Notes on a nanobody against a DUF4817 domain-containing protein

The target is a DUF4817 domain-containing protein from the spider Trichonephila clavipes; the sequence shown may be one domain of it.

Target sequence: MAEYTNADKADMILAYGATDCNGRAAQRLYAERHPIRRTPAHTMFARLHQQLCETGSFRRQHVIEIGRHVPN

Starting nanobody, the first template: QVQLVESGGGLVQAGGSLRLSCAASGSDSSLKVMGWYRQAPGKQRELVAAIVSFSLILYADSVKGRFTLSRDNAKNTVYLQMNSLKPEDTAVYYCNVNNLTRYWGQGTQVTVSS

Folding the sequences together gives this model.
Amino acid sequence: MAEYTNADKADMILAYGATDCNGRAAQRLYAERHPIRRTPAHTMFARLHQQLCETGSFRRQHVIEIGRHVPN
Amino acid sequence: QVQLVESGGGLVQAGGSLRLSCAASGSDSSLKVMGWYRQAPGKQRELVAAIVSFSLILYADSVKGRFTLSRDNAKNTVYLQMNSLKPEDTAVYYCNVNNLTRYWGQGTQVTVSS
Repeated sequence: MAEYTNADKADMILAYGATDCNGRAAQRLYAERHPIRRTPAHTMFARLHQQLCETGSFRRQHVIEIGRHVPN
Repeated sequence: QVQLVESGGGLVQAGGSLRLSCAASGSDSSLKVMGWYRQAPGKQRELVAAIVSFSLILYADSVKGRFTLSRDNAKNTVYLQMNSLKPEDTAVYYCNVNNLTRYWGQGTQVTVSS
């Protein structure tokens, strides 16, 4: 499965902010703006936002997500 | 409806600083995501910085550490402080409100001479 690019993630975060940090609304808006791209699950928007707030990085392997069991 | 009024562009020597301002008028929802894009001649418009939420400001990698985006909620205004300017920062800078409908300012020219 291909990972999302940093450009894709930036567009997800812009959609999340534009919908007042509402994951389901962000998913719909992202799909409308980028109809050819693979649309992530609605829960990814909040997770990505939290990841950036904690680390400032899109890199998954160096991020501990709250509420998930991820090896350090 | 949202109107965006930009100011602060101009000509500056490399290493110099400029401060761009963008005042927004309209509904409160228009201030959810505010920021700046830029477009150099022959290039696509690119994101520079955006306030995404209370907790997060997103910056392009090329401007991190040099540019600072801030917001004055009382005036519905965002500021882009541009330090250590380089000739490659030369572009038209556009204020943006990124809601369900995207709104753009008229653009302000920033020219950085060597």

Every structure and every outcome below was computed; none was measured in a laboratory.

1. The first step combined three substitutions: lysine 32 to arginine in CDR1, and leucine 56 to tryptophan and leucine 58 to isoleucine in CDR2. The template was predicted to remain much the better binder of the target. In it, the binder's Lys32 lay against the target's Asp20, Leu56 against His49 and Leu52, and Leu58 against Ala10. The variant's placement on the target could not be modelled with confidence, so its new contacts cannot be read. Nor can the large predicted loss be assigned to any one of the three. The template stayed as it was.

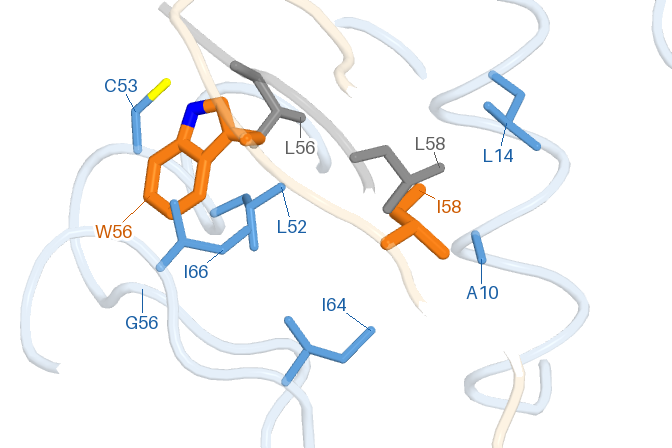
Close-up of leucine 56 to tryptophan and leucine 58 to isoleucine, with old side chains in gray, new ones in orange and target residues, including Ala10, Leu52 and Cys53, in blue. These views use one predicted model apiece and draw its polar contacts as dashes; the text follows the consensus of the predictions, so the two can differ.

2. The second step was a single CDR2 substitution, serine 53 to tryptophan. The variant's modelled grip on the target was looser than before. Ser53 had hydrogen-bonded to the target's His49 and rested against it. No reliable pose emerged for Trp53, so the fate of that bond is unknown. A likely reason is size: tryptophan is bulky and mostly nonpolar, a poor stand-in for a small polar residue. Serine was kept.

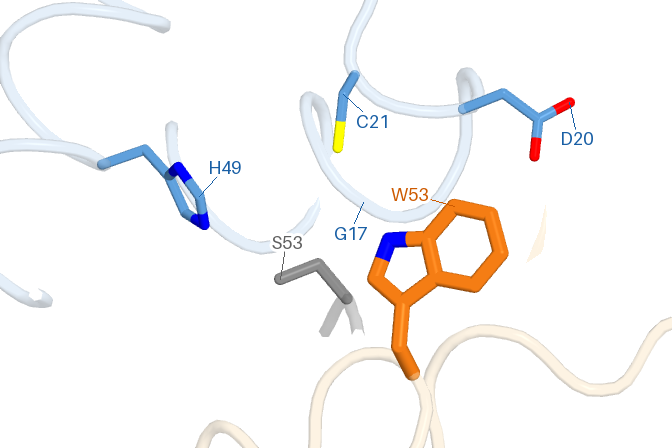
Close-up of serine 53 to tryptophan, with the target's Gly17, Asp20, Cys21 and His49.

3. Next came arginine 102 to lysine, in CDR3. Edited this way, the binder was predicted to bind the target less strongly. Arg102 sat against the target's Arg33, placing two positive charges close together. Lysine is also positively charged, so the substitution probably did nothing to relieve that repulsion. The model was too uncertain to show where Lys102 settled, and the extra loss is not explained. Arginine stayed in the template.

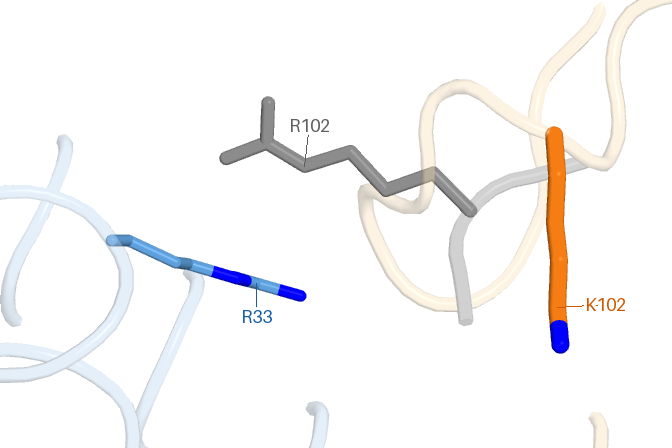
Close-up of arginine 102 to lysine, the variant laid onto the earlier design's pose, with the target's Arg33.

4. The fourth step was leucine 56 to lysine, in CDR2. The template was predicted to be the better binder of the target. Its Leu56 packed against the target's His49 and Leu52. The lysine variant had no trustworthy pose, but the chemistry suggests a reason: a charged side chain gains little beside nonpolar Leu52, where leucine is at home. The substitution was not carried forward.

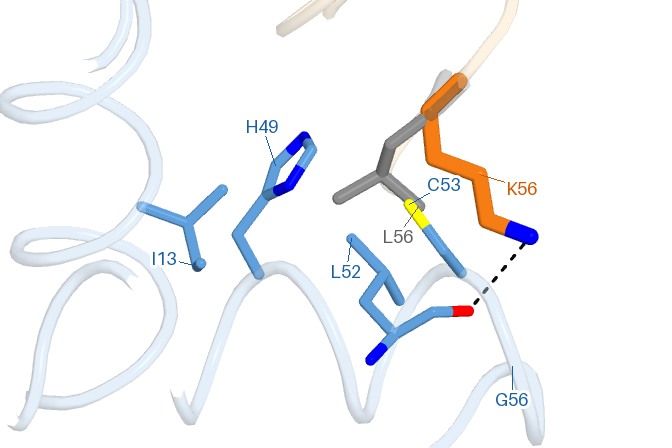
Close-up of leucine 56 to lysine, with the target's Ile13, His49, Leu52, Cys53 and Gly56.

5. In this step valine 52, also in CDR2, was changed to tryptophan. The variant's predicted hold on the target was looser than before. Val52 had packed against the target's Ile13, a small nonpolar side chain meeting a larger one. Tryptophan is nonpolar enough for such a neighbor but far bigger than valine, so crowding is a plausible cause. With no dependable pose for the variant, that remains a guess. Valine was retained.

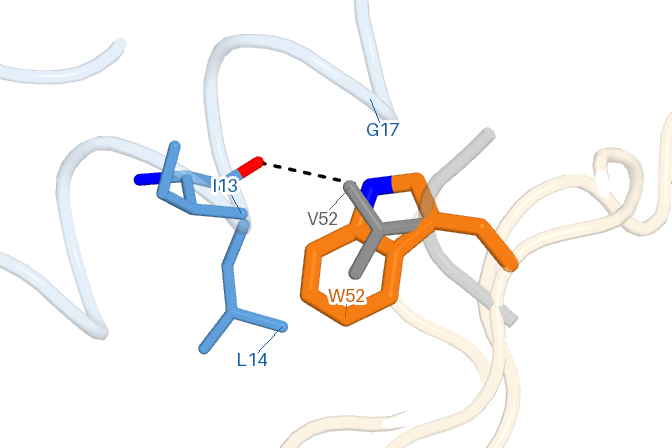
Close-up of valine 52 to tryptophan, with the target's Ile13, Leu14 and Gly17.

6. Here asparagine 98 in CDR3 became aspartate. With this substitution the binder was predicted to bind the target more strongly. Asn98 had hydrogen-bonded to the target's Arg33; Asp98 formed a salt bridge with the same residue and also packed on Ala18. The pose shifted, and the binder's Leu100 came to rest on Thr19. The likely reason is charge: aspartate is negative and arginine positive, whereas asparagine is neutral. Asp98 was carried forward into a new template.

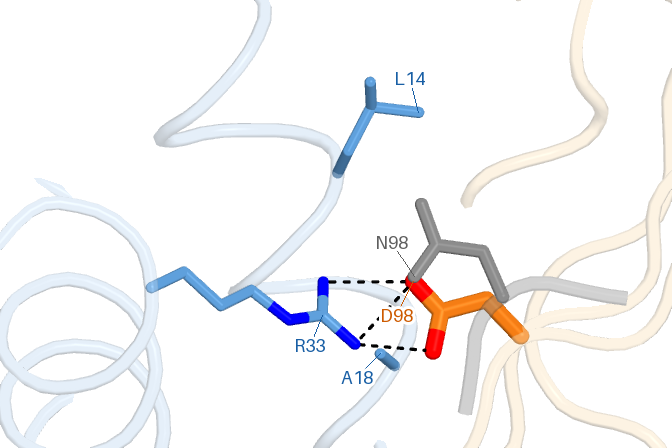
Close-up of asparagine 98 to aspartate, with the target's Leu14, Ala18 and Arg33.

7. On the new template, serine 53 was changed to glutamine. The template was predicted to outperform the variant as a binder of the target. Ser53's hydrogen bond and packing with His49 were gone. Gln53 instead hydrogen-bonded through its side chain to the backbone of the target's Gly17 and packed on Cys21. As the pose moved, the binder's Lys32 gained a salt bridge with Asp20, while Leu56 lost its contact with His49. These gains and losses do not plainly account for the result. Serine stayed.

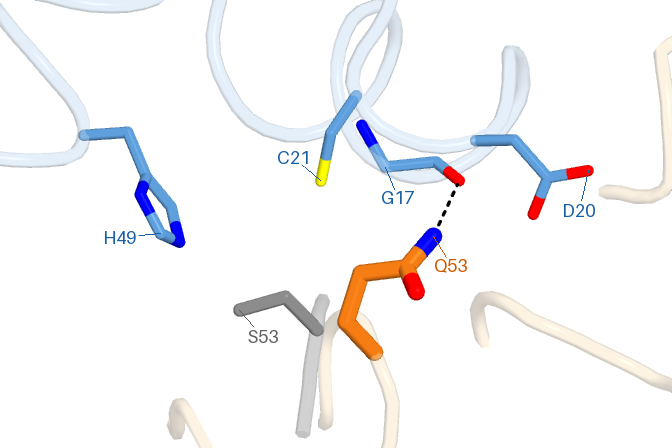
Close-up of serine 53 to glutamine, with the target's Gly17, Asp20, Cys21 and His49.

8. The eighth step was leucine 56 to isoleucine. The variant's computed grip on the target was looser than before. In this template Leu56 touched the target's His49, Leu52 and Cys53; Ile56 kept the last two but lost His49. Elsewhere the shifted pose gave Lys32 a salt bridge with Asp20 and brought Val52 onto Leu14. Isoleucine is as nonpolar as leucine but branches differently, so shape may matter here more than greasiness. Leucine was retained.

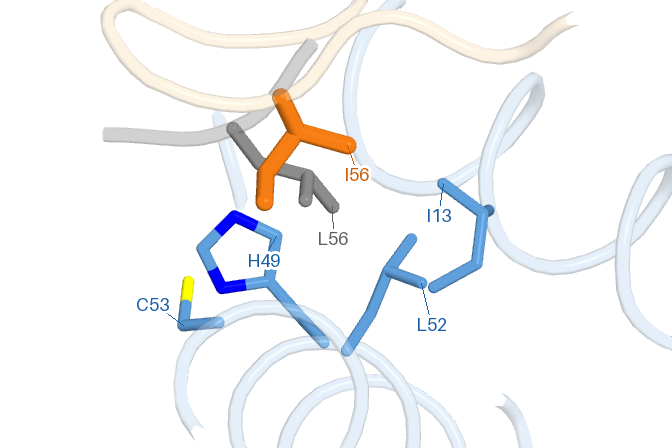
Close-up of leucine 56 to isoleucine, with the target's Ile13, His49, Leu52 and Cys53.

9. Leucine 58, near the end of CDR2, was then changed to tryptophan. So edited, the binder was expected to bind the target less strongly. Yet Trp58 kept both of leucine's contacts, with the target's Ala10 and Phe58, and the binder's framework residue Leu47 gained one with Leu14. The listed contacts therefore do not explain the loss. The leucine stayed in the template.

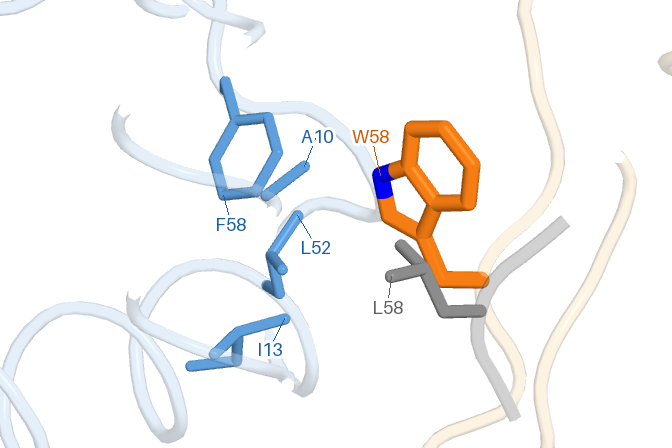
Close-up of leucine 58 to tryptophan, with the target's Ala10, Ile13, Leu52 and Phe58.

10. This step joined three substitutions: serine 53 to glutamine, leucine 100 to aspartate and arginine 102 to glutamine. The template was predicted to be outperformed as a binder of the target. Gln53 hydrogen-bonded to the backbone of the target's Gly17 and to Asp20, and packed on Cys21. Leu100 had rested on Thr19; Asp100 packed on Leu29, while its backbone hydrogen-bonded to Arg33 and to the backbone of Ala18. Gln102 still lay against Arg33, now without a like charge. Lys32 gained a salt bridge with Asp20, and Leu56 lost His49. Because glutamine 53 alone had fared worse on this same template, the gain probably depended on its companions, though their shares cannot be separated. All three were carried forward.

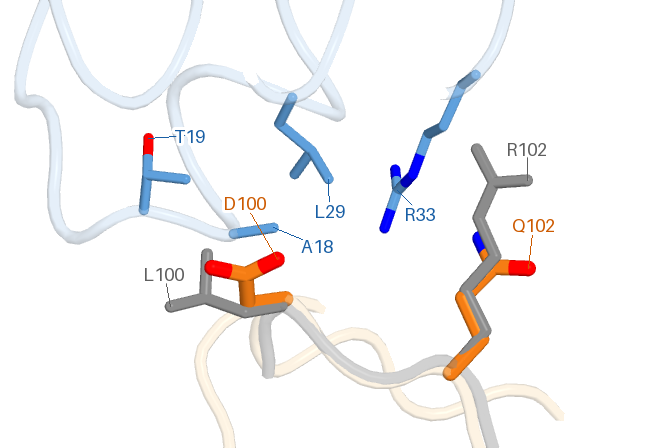
Close-up of leucine 100 to aspartate and arginine 102 to glutamine, the old binder laid onto the new pose, with the target's Ala18, Thr19, Leu29 and Arg33.

11. Tyrosine 59, in CDR2, was changed to aspartate. The variant's predicted grip on the target was about the same, neither clearly tighter nor looser. Neither Tyr59 nor Asp59 held a steady contact with the target, which fits a neutral result. The pose did shift, however, and Lys32 lost its salt bridge with Asp20; why that cost nothing overall is not evident. The substitution was not adopted.

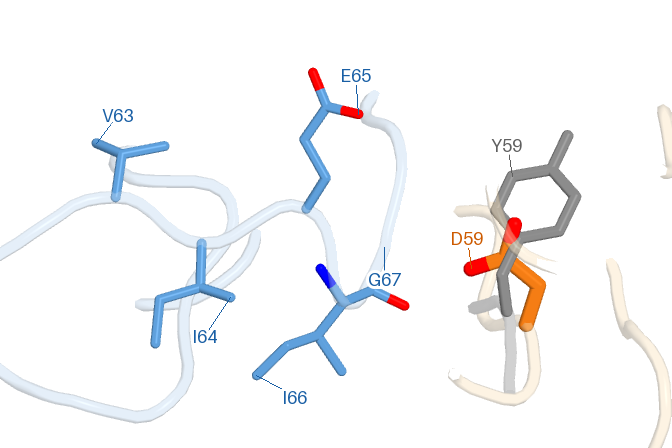
Close-up of tyrosine 59 to aspartate, with the target's Val63, Ile64, Glu65, Ile66 and Gly67.

12. Three substitutions were made together: valine 52 to isoleucine, aspartate 100 to leucine and glutamine 102 to glutamate. The edited binder was predicted to bind the target much less strongly. In the template, Val52 only grazed Ile13, Leu14 and Gly17, Asp100 held its backbone bonds to Ala18 and Arg33, and Gln102 packed on Arg33. The variant's pose was too unsure to reveal what replaced these contacts, and this step alone cannot say which substitution did the harm. None was kept.

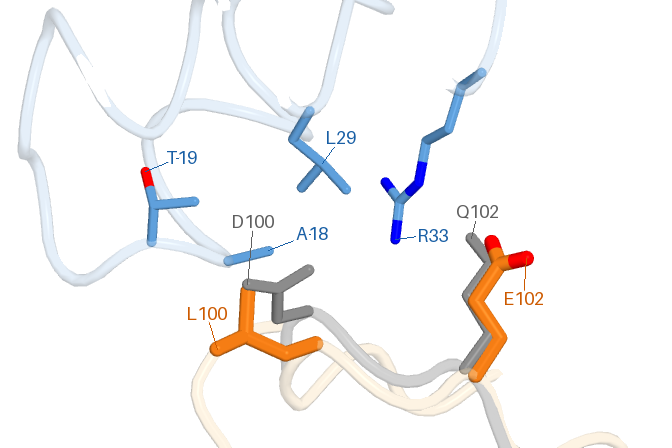
Close-up of aspartate 100 to leucine and glutamine 102 to glutamate, with the target's Ala18, Thr19, Leu29 and Arg33.

13. Now aspartate 100 to leucine was made alone. The template was predicted to be by far the better binder of the target. Leu100 packed on the target's Ala18 and Thr19, but the backbone hydrogen bonds to Ala18 and Arg33 disappeared, as did the packing on Leu29. Losing those bonds is the likeliest reason, since leucine's nonpolar contacts would have to make up for them. This one substitution was thus enough for a large predicted loss. Aspartate stayed.

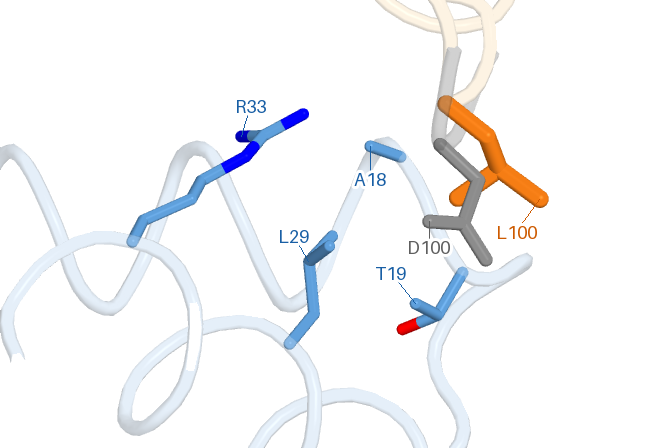
Close-up of aspartate 100 to leucine, with the target's Ala18, Thr19, Leu29 and Arg33.

14. Leucine 56 was next changed to tyrosine. The variant's modelled grip on the target was much looser than before. Leu56 had packed on Leu52 in this template, whereas Tyr56 reached Ile13, His49, Leu52, Cys53 and Ile66. The pose shifted, and Gln53 lost its contact with Cys21. More contacts at position 56 thus accompanied a far poorer prediction, and the contacts do not say why. Leucine was kept.

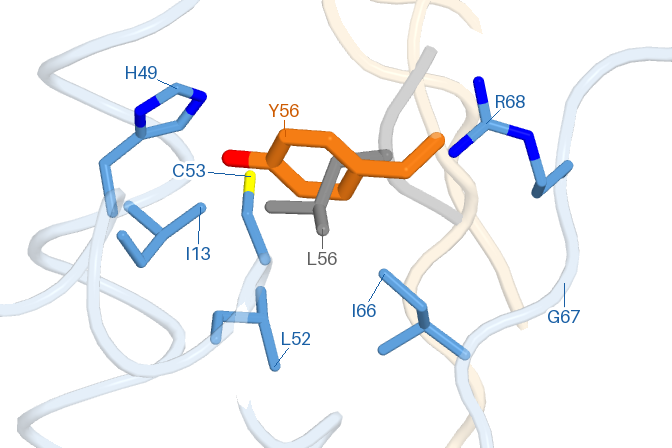
Close-up of leucine 56 to tyrosine, with target residues including Ile13, His49, Leu52, Cys53 and Ile66.

15. Two CDR2 substitutions came together: phenylalanine 54 to glycine and tyrosine 59 to threonine. With both in place, the binder was predicted to bind the target more strongly. Neither position held a steady contact with the target before or after, so the contacts offer no explanation. What can be said is that two large aromatic side chains gave way to smaller ones at no visible cost to the interface. Which of the two mattered is unknown. Both were carried forward.

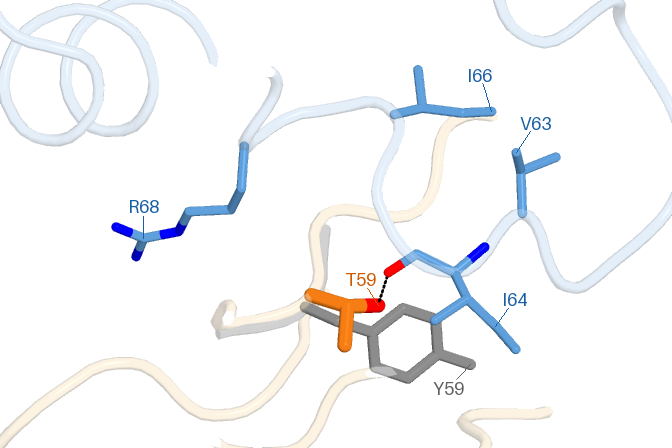
Close-up of tyrosine 59 to threonine, with the target's Val63, Ile64, Ile66 and Arg68.

16. This step paired leucine 56 to phenylalanine with isoleucine 57 to arginine. The template was predicted to be much the better binder of the target. Leu56 had packed on Leu52 and Cys53; Phe56 turned up against Ile13, His49 and Ile66 instead. Ile57 had only skimmed Ile66 and Gly67, and Arg57 made equally faint contact with Glu65 and Val70. The pose moved as well. Leaving the Leu52 and Cys53 patch may have contributed, but the two substitutions cannot be told apart. Neither was kept.

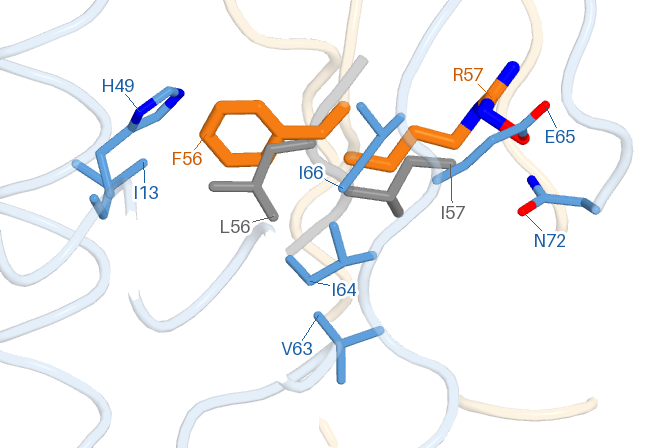
Close-up of leucine 56 to phenylalanine and isoleucine 57 to arginine, with target residues including Ile13, His49, Glu65 and Ile66.

17. Valine 52 was changed to tyrosine. The variant's predicted hold on the target was looser than before. Val52 had made only faint contact with Ile13, Leu14 and Gly17, while Tyr52 packed on Ile13, Gly17 and His49 and hydrogen-bonded to His49. The price appeared next door: Gln53 lost its hydrogen bonds to the Gly17 backbone and to Asp20, along with its packing on Gly17, and gained only a bond to His49. The bulk of tyrosine probably displaced its neighbor. Valine stayed.

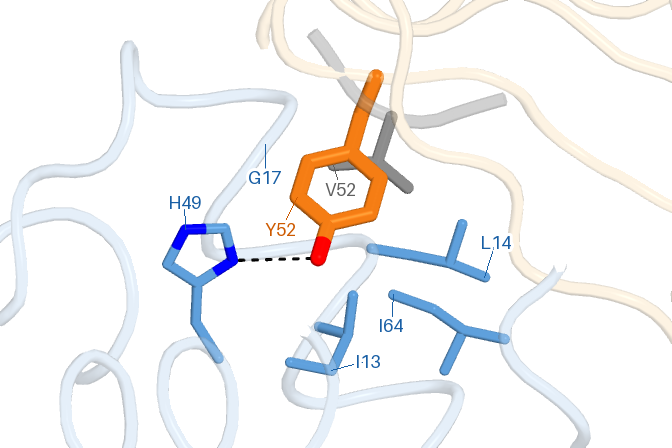
Close-up of valine 52 to tyrosine, with the target's Ile13, Leu14, Gly17, His49 and Ile64.

18. Here glutamine 53 to histidine was combined with aspartate 100 to glycine. The binder so edited was predicted to bind the target much less strongly. His53 kept the hydrogen bond to the Gly17 backbone and packed on Gly17, Asp20 and Cys21, but lost the hydrogen bond to Asp20. Gly100 kept both backbone bonds, to Ala18 and Arg33, yet lost the packing on Leu29, as expected for a residue with no side chain to offer. Leu58 also gained a contact with Ile64. These modest changes hardly account for so large a drop, and its source cannot be divided between the two. The template was unchanged.

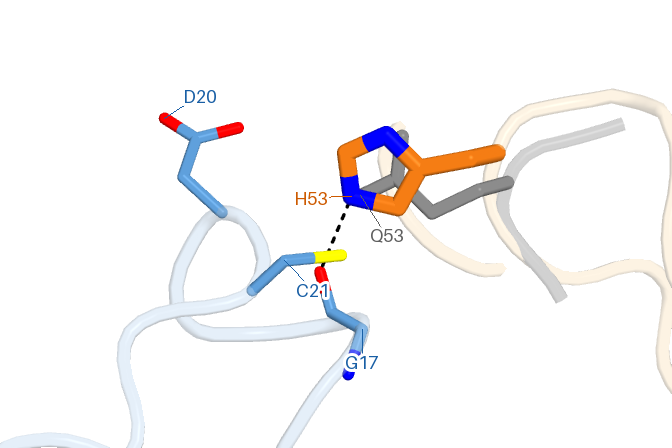
Close-up of glutamine 53 to histidine, with the target's Gly17, Asp20 and Cys21.

19. The last step paired leucine 58 to phenylalanine with aspartate 100 to glutamate. The template was predicted to outperform the variant by a wide margin. Leu58 had packed on Ile13 and Leu14; Phe58 of the binder moved to Ala10 and the target's own Phe58. Glu100 kept its backbone bond to Arg33 and its packing on Leu29 and added Thr19, but lost the backbone bond to Ala18. Gln53 no longer packed on Gly17. Glutamate has aspartate's charge but is longer, so length may matter at position 100, although the partner substitution leaves this open. Neither was adopted.

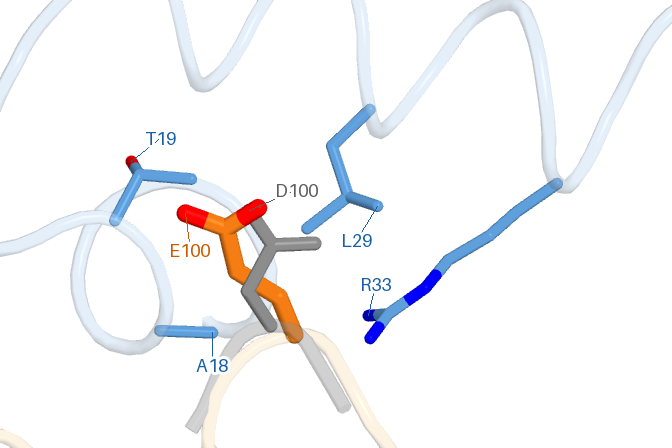
Close-up of aspartate 100 to glutamate, with the target's Ala18, Thr19, Leu29 and Arg33.

The overall best was therefore the template from step 15. It differs from the starting nanobody by glutamine 53, glycine 54, threonine 59, aspartate 98, aspartate 100 and glutamine 102, and was predicted to bind far more strongly than the start.

Final design: QVQLVESGGGLVQAGGSLRLSCAASGSDSSLKVMGWYRQAPGKQRELVAAIVQGSLILTADSVKGRFTLSRDNAKNTVYLQMNSLKPEDTAVYYCNVDNDTQYWGQGTQVTVSS

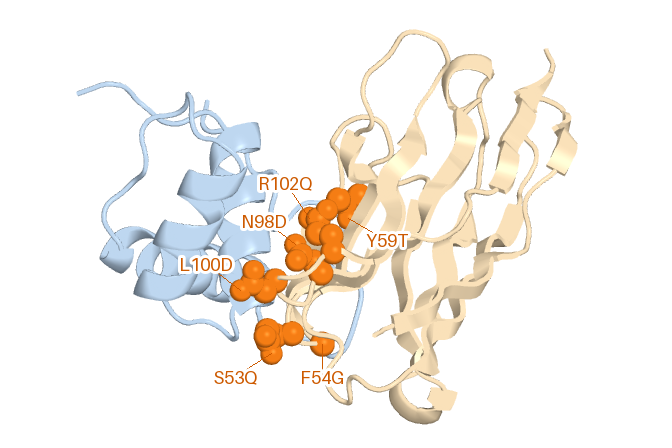
The whole final complex, with the target in pale blue, the binder in pale orange and the side chains that differ from the start as orange spheres.

What does this target want from a binder? The predictions favor a negative charge facing the target's Arg33: aspartate at 98, tried alone, improved on asparagine. At 100 they favor aspartate, whose backbone bonds to Ala18 and Arg33. Leucine there was much worse by itself, and glycine and glutamate fared badly, though only alongside other substitutions. At 102, neutral glutamine belonged to a successful trio, while lysine alone did not help beside Arg33.

In CDR2, leucine at 56 suits the patch around Leu52 and Cys53. Lysine, isoleucine and tyrosine each lost ground alone, and tryptophan and phenylalanine did so in company. Leucine also seems best at 58, where tryptophan alone was worse. Small valine is favored at 52 over tryptophan or tyrosine. Glutamine at 53 can bond to Gly17 and Asp20, but its benefit appeared only together with the changes at 100 and 102. In CDR1, Lys32 pairs with Asp20 and Val33 packs on Gly17 and Ala18; these were barely explored, so their importance is less certain.

The predictions advise against large aromatic side chains at 52, 56 and 58, even where they add contacts, and against positive charge near Arg33. Positions 54 and 59, which do not steadily touch the target, tolerated smaller residues, and that pair of changes came with a predicted gain that the contacts leave unexplained.